A binder for this site has to satisfy two kinds of chemistry at once. Short strands display greasy valine, leucine and isoleucine side chains, which favor nonpolar cover, while nearby loops carry arginine, aspartate and glutamate, which need polar partners if they are shielded from water. The target is a DUF951 domain-containing protein from Bacillota, possibly just one domain of it, and the binder is a nanobody.

Target sequence: MLLNPPLRAGDVVQLKKRHACGNDLWKVLFAGADVRLKCELCGRVIFIDRGKFASRFKKRIEIAEDGN

Starting nanobody: QVQLQESGGGLVQAGGSLRLSCAASGNTHRIHSMGWYRQAPGKERELVASISSDGDAAYADSVKGRFTISRDNAKNTVYLQMNSLKPEDTAVYYCAAIQLRRKRRGPRRVEPTAYWGQGTQVTVSS

Backbone model:
């Protein structure tokens, strides 16, 4: 599924699996032919191609305007 | 600001059990996940267990089958039931929470923020 708007640096995404530190939230540092992600808990940076990213992707995180 | 308060640590003989609790207070809206981490002397902090608001849980391999994480969303409290304790489980146990905070600017207006408790000592004697 294509994201609208497209994925860009600064987005926060949830991946389907937690990595070794137990966190599943990642900040997008770069979104081009590959995707560079930083773990929001431990700070680990990973580098994956768009195909692998698509297979691991669960959702982009957004907050309702009322702050709940 | 989220404050985390751990309780339930202590000294226990090998084979025994302990139950840790961690209560979140303050602005507790949108807590995405809570979890337990531990750090033994001379070692790096490691995941023990984490649980999301929907109840999805993950465990370190070293504790599977012995430890159970659970969460009371209404009380913003996470629990760790530790059974069949071993001397290797000796560590300071830290509660952590990730809150989805709203940014004023930037794409998608979200800023996940980690909060940590002060830790509680668990000591397992042989």

Every structure and outcome here is computed, and none has experimental support. Numbering runs sequentially along each chain rather than following an antibody scheme.

At the start, the nanobody's first binding loop, CDR1, offers His32 to target Asp24 and Leu25. In CDR2, Asp56 forms a salt bridge with target Arg18. The long CDR3 lies across target Val12 and the stretch from Ile61 to Glu65, while framework Tyr37 and Leu47 meet the target around Cys21. Each step edits the template, meaning the best nanobody so far, and is judged against it.

Q: Should I prioritize Ser52Asn + Ala58Ile + Arg108Gly when choosing which binders to make?

A: Yes, predicted binding rises. In CDR2, Ser52 and Ala58 only graze target Arg18, whereas Asn52 hydrogen-bonds to Arg18 and Asp24, and Ile58 rests against Arg18. In CDR3, position 108 trades contact with target Glu62 for a backbone-to-backbone hydrogen bond with Ile63. Binder Ser50 lets go of target Gly22. No edit can be credited alone, and all three enter the template.

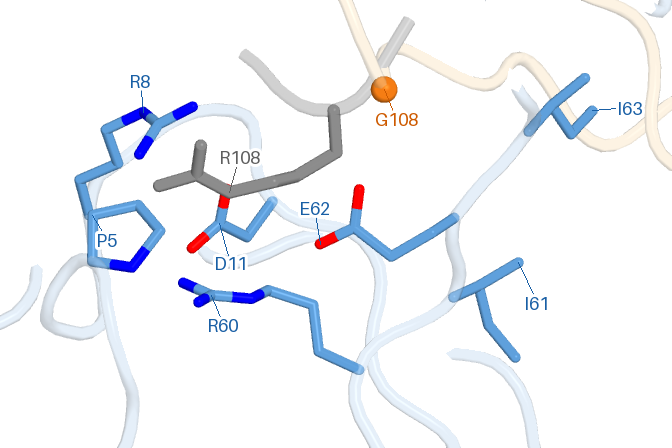
Arg108Gly near target Ile61, Glu62 and Ile63, with the old side chain gray, the new one orange and target residues blue. These views use one predicted model apiece and draw its polar contacts as dashes; the text counts only contacts that most of the models share.

Q: Suppose someone swapped in Ile51Ala + Arg101Lys + Val110Leu. Would that be an upgrade?

A: No, a large predicted downgrade. In CDR3, Val110 spans target Ile61, Glu62 and Ile63, but leucine keeps only Ile63, perhaps fitting less well. Lys101 loses arginine's faint touch on Ile63, and binder Arg102 loses contacts with target Glu65. CDR2 position 51 skims target Arg18 either way. The blame cannot be divided.

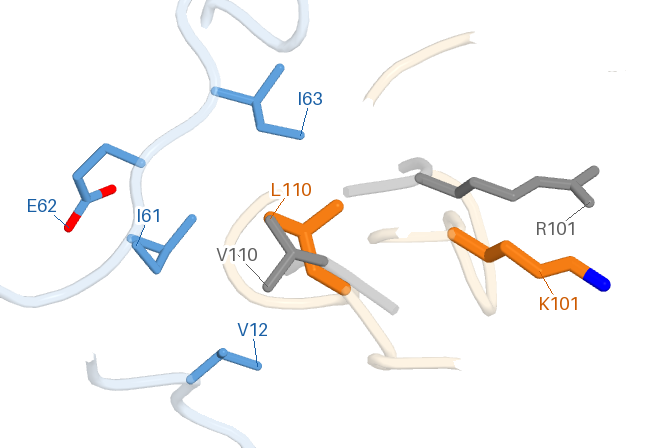
Val110Leu + Arg101Lys with target Val12, Ile61, Glu62 and Ile63.

Q: Is binding better after Arg102Lys, or not?

A: Not better; it is predicted to be about unchanged. This CDR3 arginine lies along target Glu65, making a salt bridge and a hydrogen bond to its backbone. Lysine keeps the backbone bond and leans on target Ile63 instead, so the salt bridge appears dispensable when another long, basic side chain steps in. Arg102 stays.

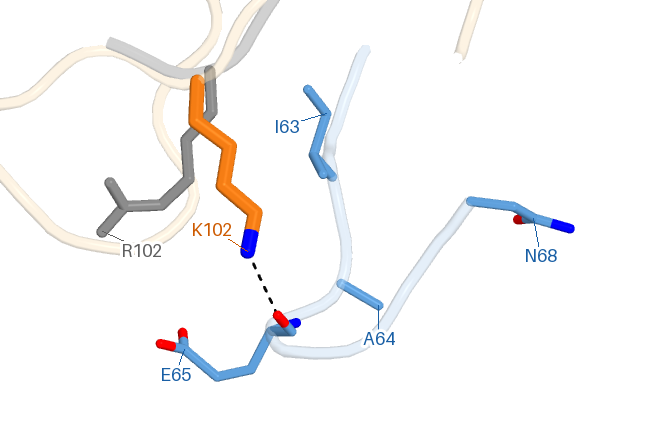
Arg102Lys beside target Ile63, Ala64 and Glu65.

Q: Gain, loss or no change from Arg30Phe + Arg102Asp + Pro107Val?

A: A large predicted loss. In CDR1, Arg30 touches target Ile63 and bonds to the Gly67 backbone, while phenylalanine merely brushes Asp66. In CDR3, neither Asp102 nor Val107 holds a steady contact, where both predecessors reached target Glu65. An aspartate facing that glutamate is plausibly repelled, though this step does not isolate it.

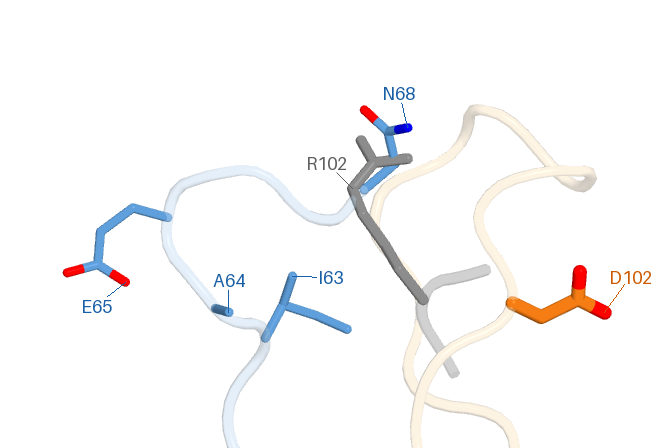
Arg102Asp with target Ile63, Ala64 and Glu65.

Q: Should Asn52Tyr + Ile98Ser + Pro107Phe be a priority?

A: No, predicted binding falls sharply, and no reliable bound arrangement emerges. In the template, Asn52 bonds to target Arg18 and Asp24, CDR3's Ile98 covers target Asn23 and Leu41, and Pro107 is peripheral. Tyrosine might crowd the polar site and serine might leave Leu41 less covered, but both ideas are conjecture.

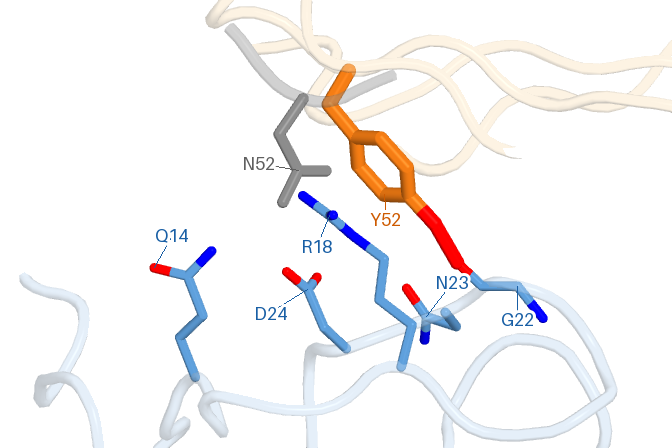
Asn52Tyr near target Arg18, Asn23 and Asp24.

Q: Would swapping in Arg30Lys + Asn52Gln + Arg102Ala be an upgrade?

A: No, a predicted downgrade. Lys30 leaves target Ile63 and Gly67 for Asn68. Gln52, one carbon longer than asparagine, keeps the bond to target Asp24 but misses Arg18. Ala102 gives up the hold on target Glu65 and scarcely reaches Ile63 and Ala64. Any of these could contribute.

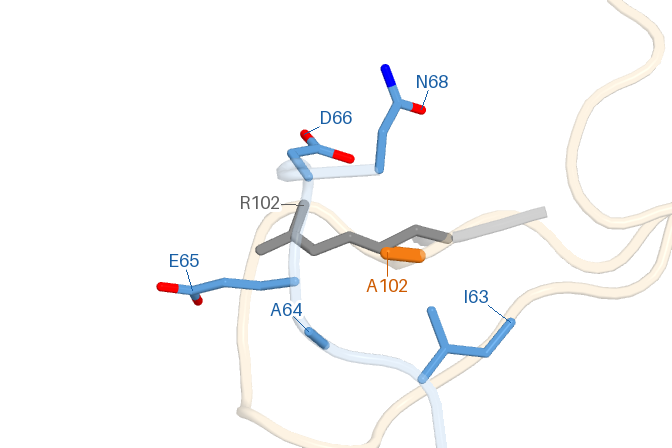
Arg102Ala alongside target Ile63, Ala64 and Glu65.

Q: Is binding better after His32Tyr + Asn52Ile + Gly108Met?

A: No, it is predicted to be worse. Tyr32 preserves histidine's links to target Asp24 and Leu25 and adds a hydrogen bond to Gln14. Ile52, however, has no polar side-chain atoms for target Arg18 or Asp24. Met108 lies against target Ala64 and Glu65 without glycine's backbone bond to Ile63. These losses may outweigh whatever tyrosine offers.

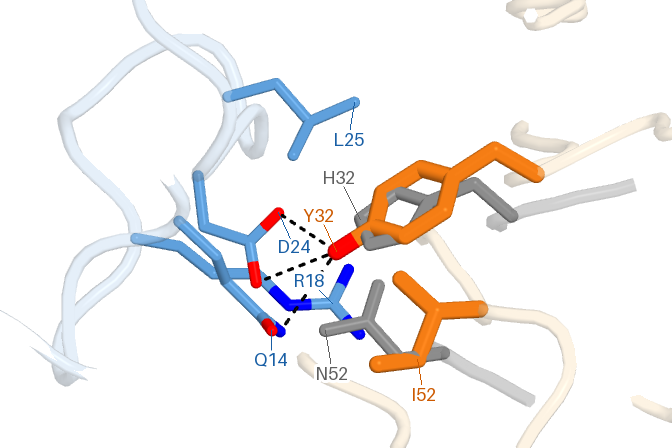
His32Tyr + Asn52Ile with target Gln14, Arg18, Asp24 and Leu25.

Q: Gain, loss or no change from Ser50Tyr?

A: A predicted loss. In the template, this small CDR2 serine hydrogen-bonds to target Arg18. Tyrosine instead settles against target Gly22 and Asn23, bonding to the latter. Meanwhile binder Asn52 loses its bond to Arg18, and binder Leu47 parts from Gly22. The ring seems to win its contacts at its neighbors' expense.

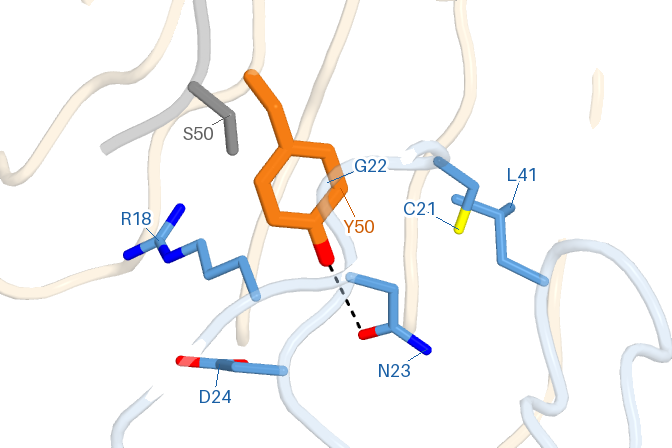
Ser50Tyr among target Arg18, Gly22, Asn23 and Asp24.

Q: Should I put Ile51Val + Ile58Leu + Val110Asp high on my list?

A: No, predicted binding drops steeply, leaving no trustworthy model of the complex. The two CDR2 edits are chemically mild changes near target Arg18. Val110Asp puts a negative charge where valine met target Ile61, Ile63 and acidic Glu62. That makes it the likeliest culprit, although it is not tested alone.

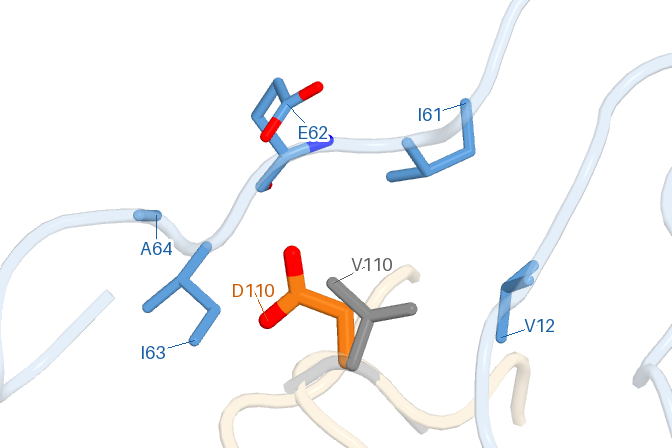
Val110Asp near target Val12, Ile61, Glu62 and Ile63.

Q: Suppose someone swapped in Val110Phe. Would that be an upgrade?

A: No, the prediction is a downgrade. Like leucine earlier, phenylalanine retains target Ile63 but loses Ile61 and Glu62. Binder Pro112 also slips off target Leu25, and new contacts elsewhere do not compensate. Being hydrophobic is apparently not enough here, and valine's compact, branched shape probably matters.

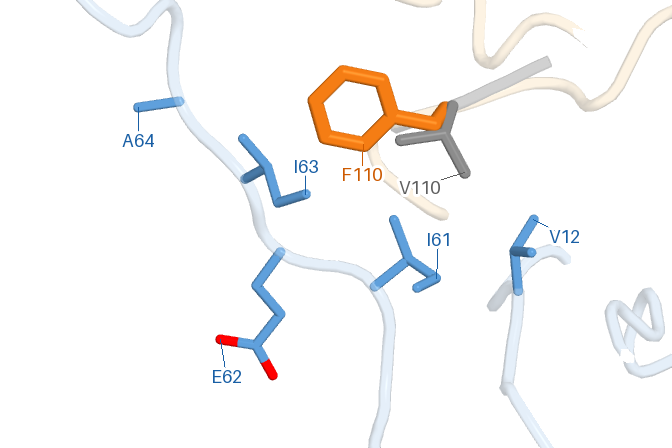
Val110Phe with target Val12, Ile61, Glu62 and Ile63.

Q: Is binding better after His32Leu, or not?

A: It is predicted to be far worse, and the model no longer places the nanobody with confidence. In CDR1, histidine both hydrogen-bonds to target Asp24 and rests on Leu25. Leucine could supply the greasy contact but not the bond, which suggests that this position needs a partner for the aspartate.

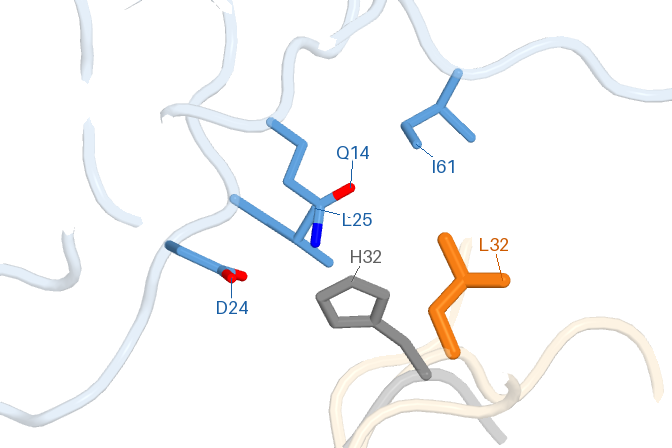
His32Leu beside target Asp24 and Leu25.

Q: Gain, loss or no change from Ile58Asp?

A: A loss, by prediction. An acid beside target Arg18 looks attractive, yet Asp58 only lies against it, as isoleucine does, without forming a salt bridge. Binder Asp56 already pairs with that arginine, so position 58 may serve better as nonpolar cover. Binder Arg30 also loses its bond to target Gly67.

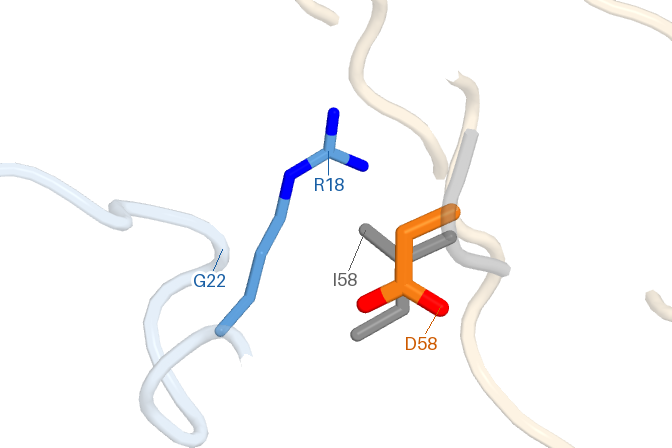
Ile58Asp with target Arg18 and Gly22.

Q: Should I prioritize Pro112Ala?

A: Yes, predicted binding rises. This CDR3 proline touches target Val12, Leu25 and Glu40, whereas alanine keeps only Glu40. Binder Leu100 now reaches Leu25, and Arg30 releases target Gly67. Both shifts also appear in losing steps, so the contacts do not explain the gain. Removing proline's ring may let the loop settle more comfortably. Ala112 joins the template.

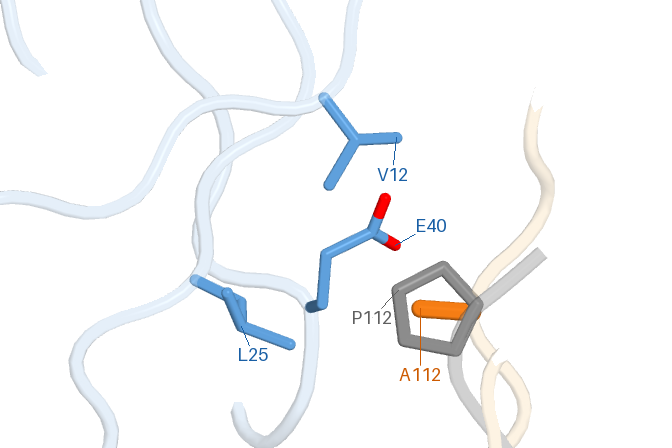
Pro112Ala near target Val12, Leu25 and Glu40.

Q: Would Ala57Thr be an upgrade?

A: No, more of a wash in the prediction. Either residue at this CDR2 position only brushes target Arg18, and threonine's hydroxyl finds no partner on the target. Binder Ile58 loses contact with target Gly22 at no evident cost. Ala57 remains.

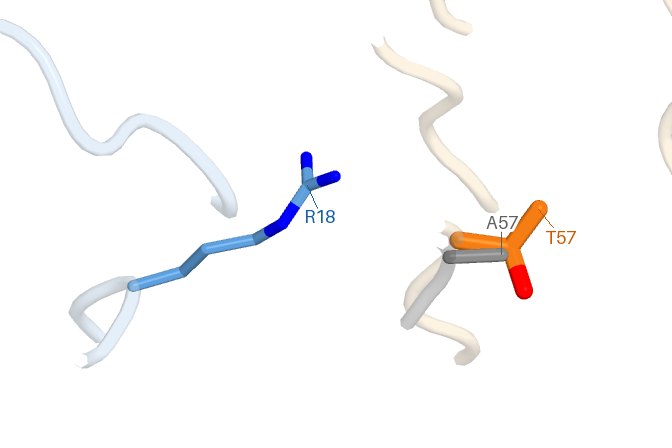
Ala57Thr beside target Arg18.

Q: Is binding better after His29Arg?

A: Not better; predicted binding is about the same. This CDR1 histidine has no lasting target contact, while arginine reaches the target's last residue, Asn68, and hydrogen-bonds to it. Binder Arg102 adds a bond to the target Ile63 backbone. Chain ends are often mobile, which may make Asn68 a poor handhold. His29 stays.

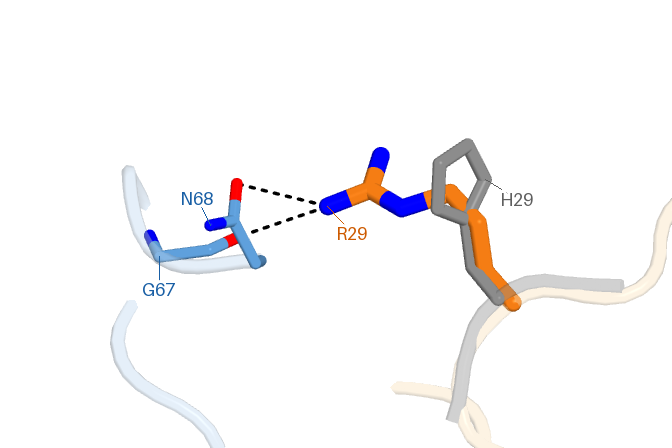
His29Arg with target Gly67 and Asn68.

Q: Gain, loss or no change from Asp56Ser + Arg102Ala + Arg105Gly?

A: A predicted loss. Ser56 still hydrogen-bonds to target Arg18 but cannot form aspartate's salt bridge. Ala102 only skims target Ile63 and Glu65, which arginine lay against. CDR3 position 105 has no steady contact either way. Binder Gly108 recovers its bond to Ile63, which had lapsed in the template, without rescuing the design. Either removed charge at the interface could matter.

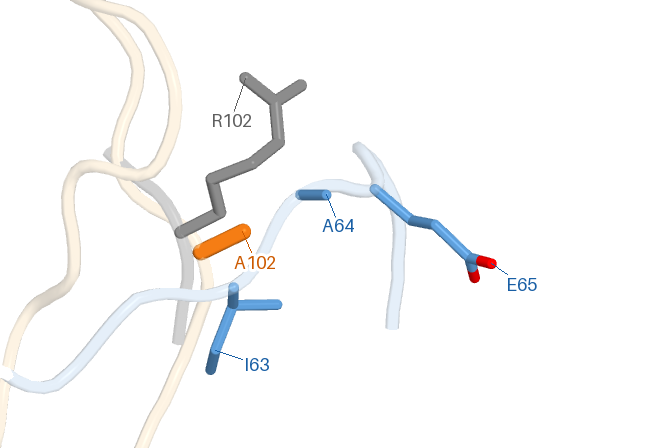
Arg102Ala near target Ile63, Ala64 and Glu65.

The best design overall carries Ser52Asn + Ala58Ile + Arg108Gly + Pro112Ala. It is predicted to bind far better than the start, with moderate confidence in the modelled interface.

Final nanobody: QVQLQESGGGLVQAGGSLRLSCAASGNTHRIHSMGWYRQAPGKERELVASINSDGDAIYADSVKGRFTISRDNAKNTVYLQMNSLKPEDTAVYYCAAIQLRRKRRGPGRVEATAYWGQGTQVTVSS

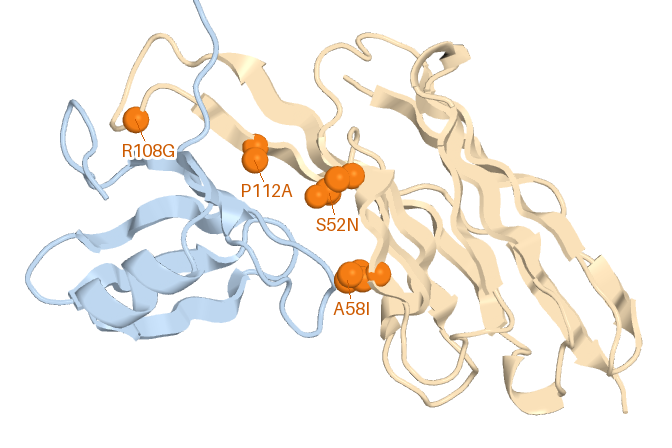
The whole final complex, with the target pale blue, the binder pale orange and side chains that differ from the start as orange spheres.

Around target Arg18 and Asp24, the predictions favor a closely fitted polar network. Binder His32 supplies a hydrogen bond to Asp24, and a small serine at 50 and nonpolar isoleucine at 58 suit Arg18. Asn52 and Asp56 complete the network, though they were only altered alongside other edits.

Along target Ile61 to Glu65, the predictions favor compact valine at binder position 110 and a long, basic arginine or lysine at 102. Alanine is preferred to proline at 112, and glycine at 108 belongs to a successful combination. Binder Ile98, Leu100 and framework Tyr37, Leu47 and Trp116 provide further cover over the target's Cys21 loop, Leu25 and Leu41.

The predictions argue against bulky rings at binder positions 50 and 110, a purely greasy residue at 32 and an acid at 58. Less certainly, they disfavor acids at 102 and 110, near the target's glutamates. Reaching for the target's chain end brings no predicted benefit.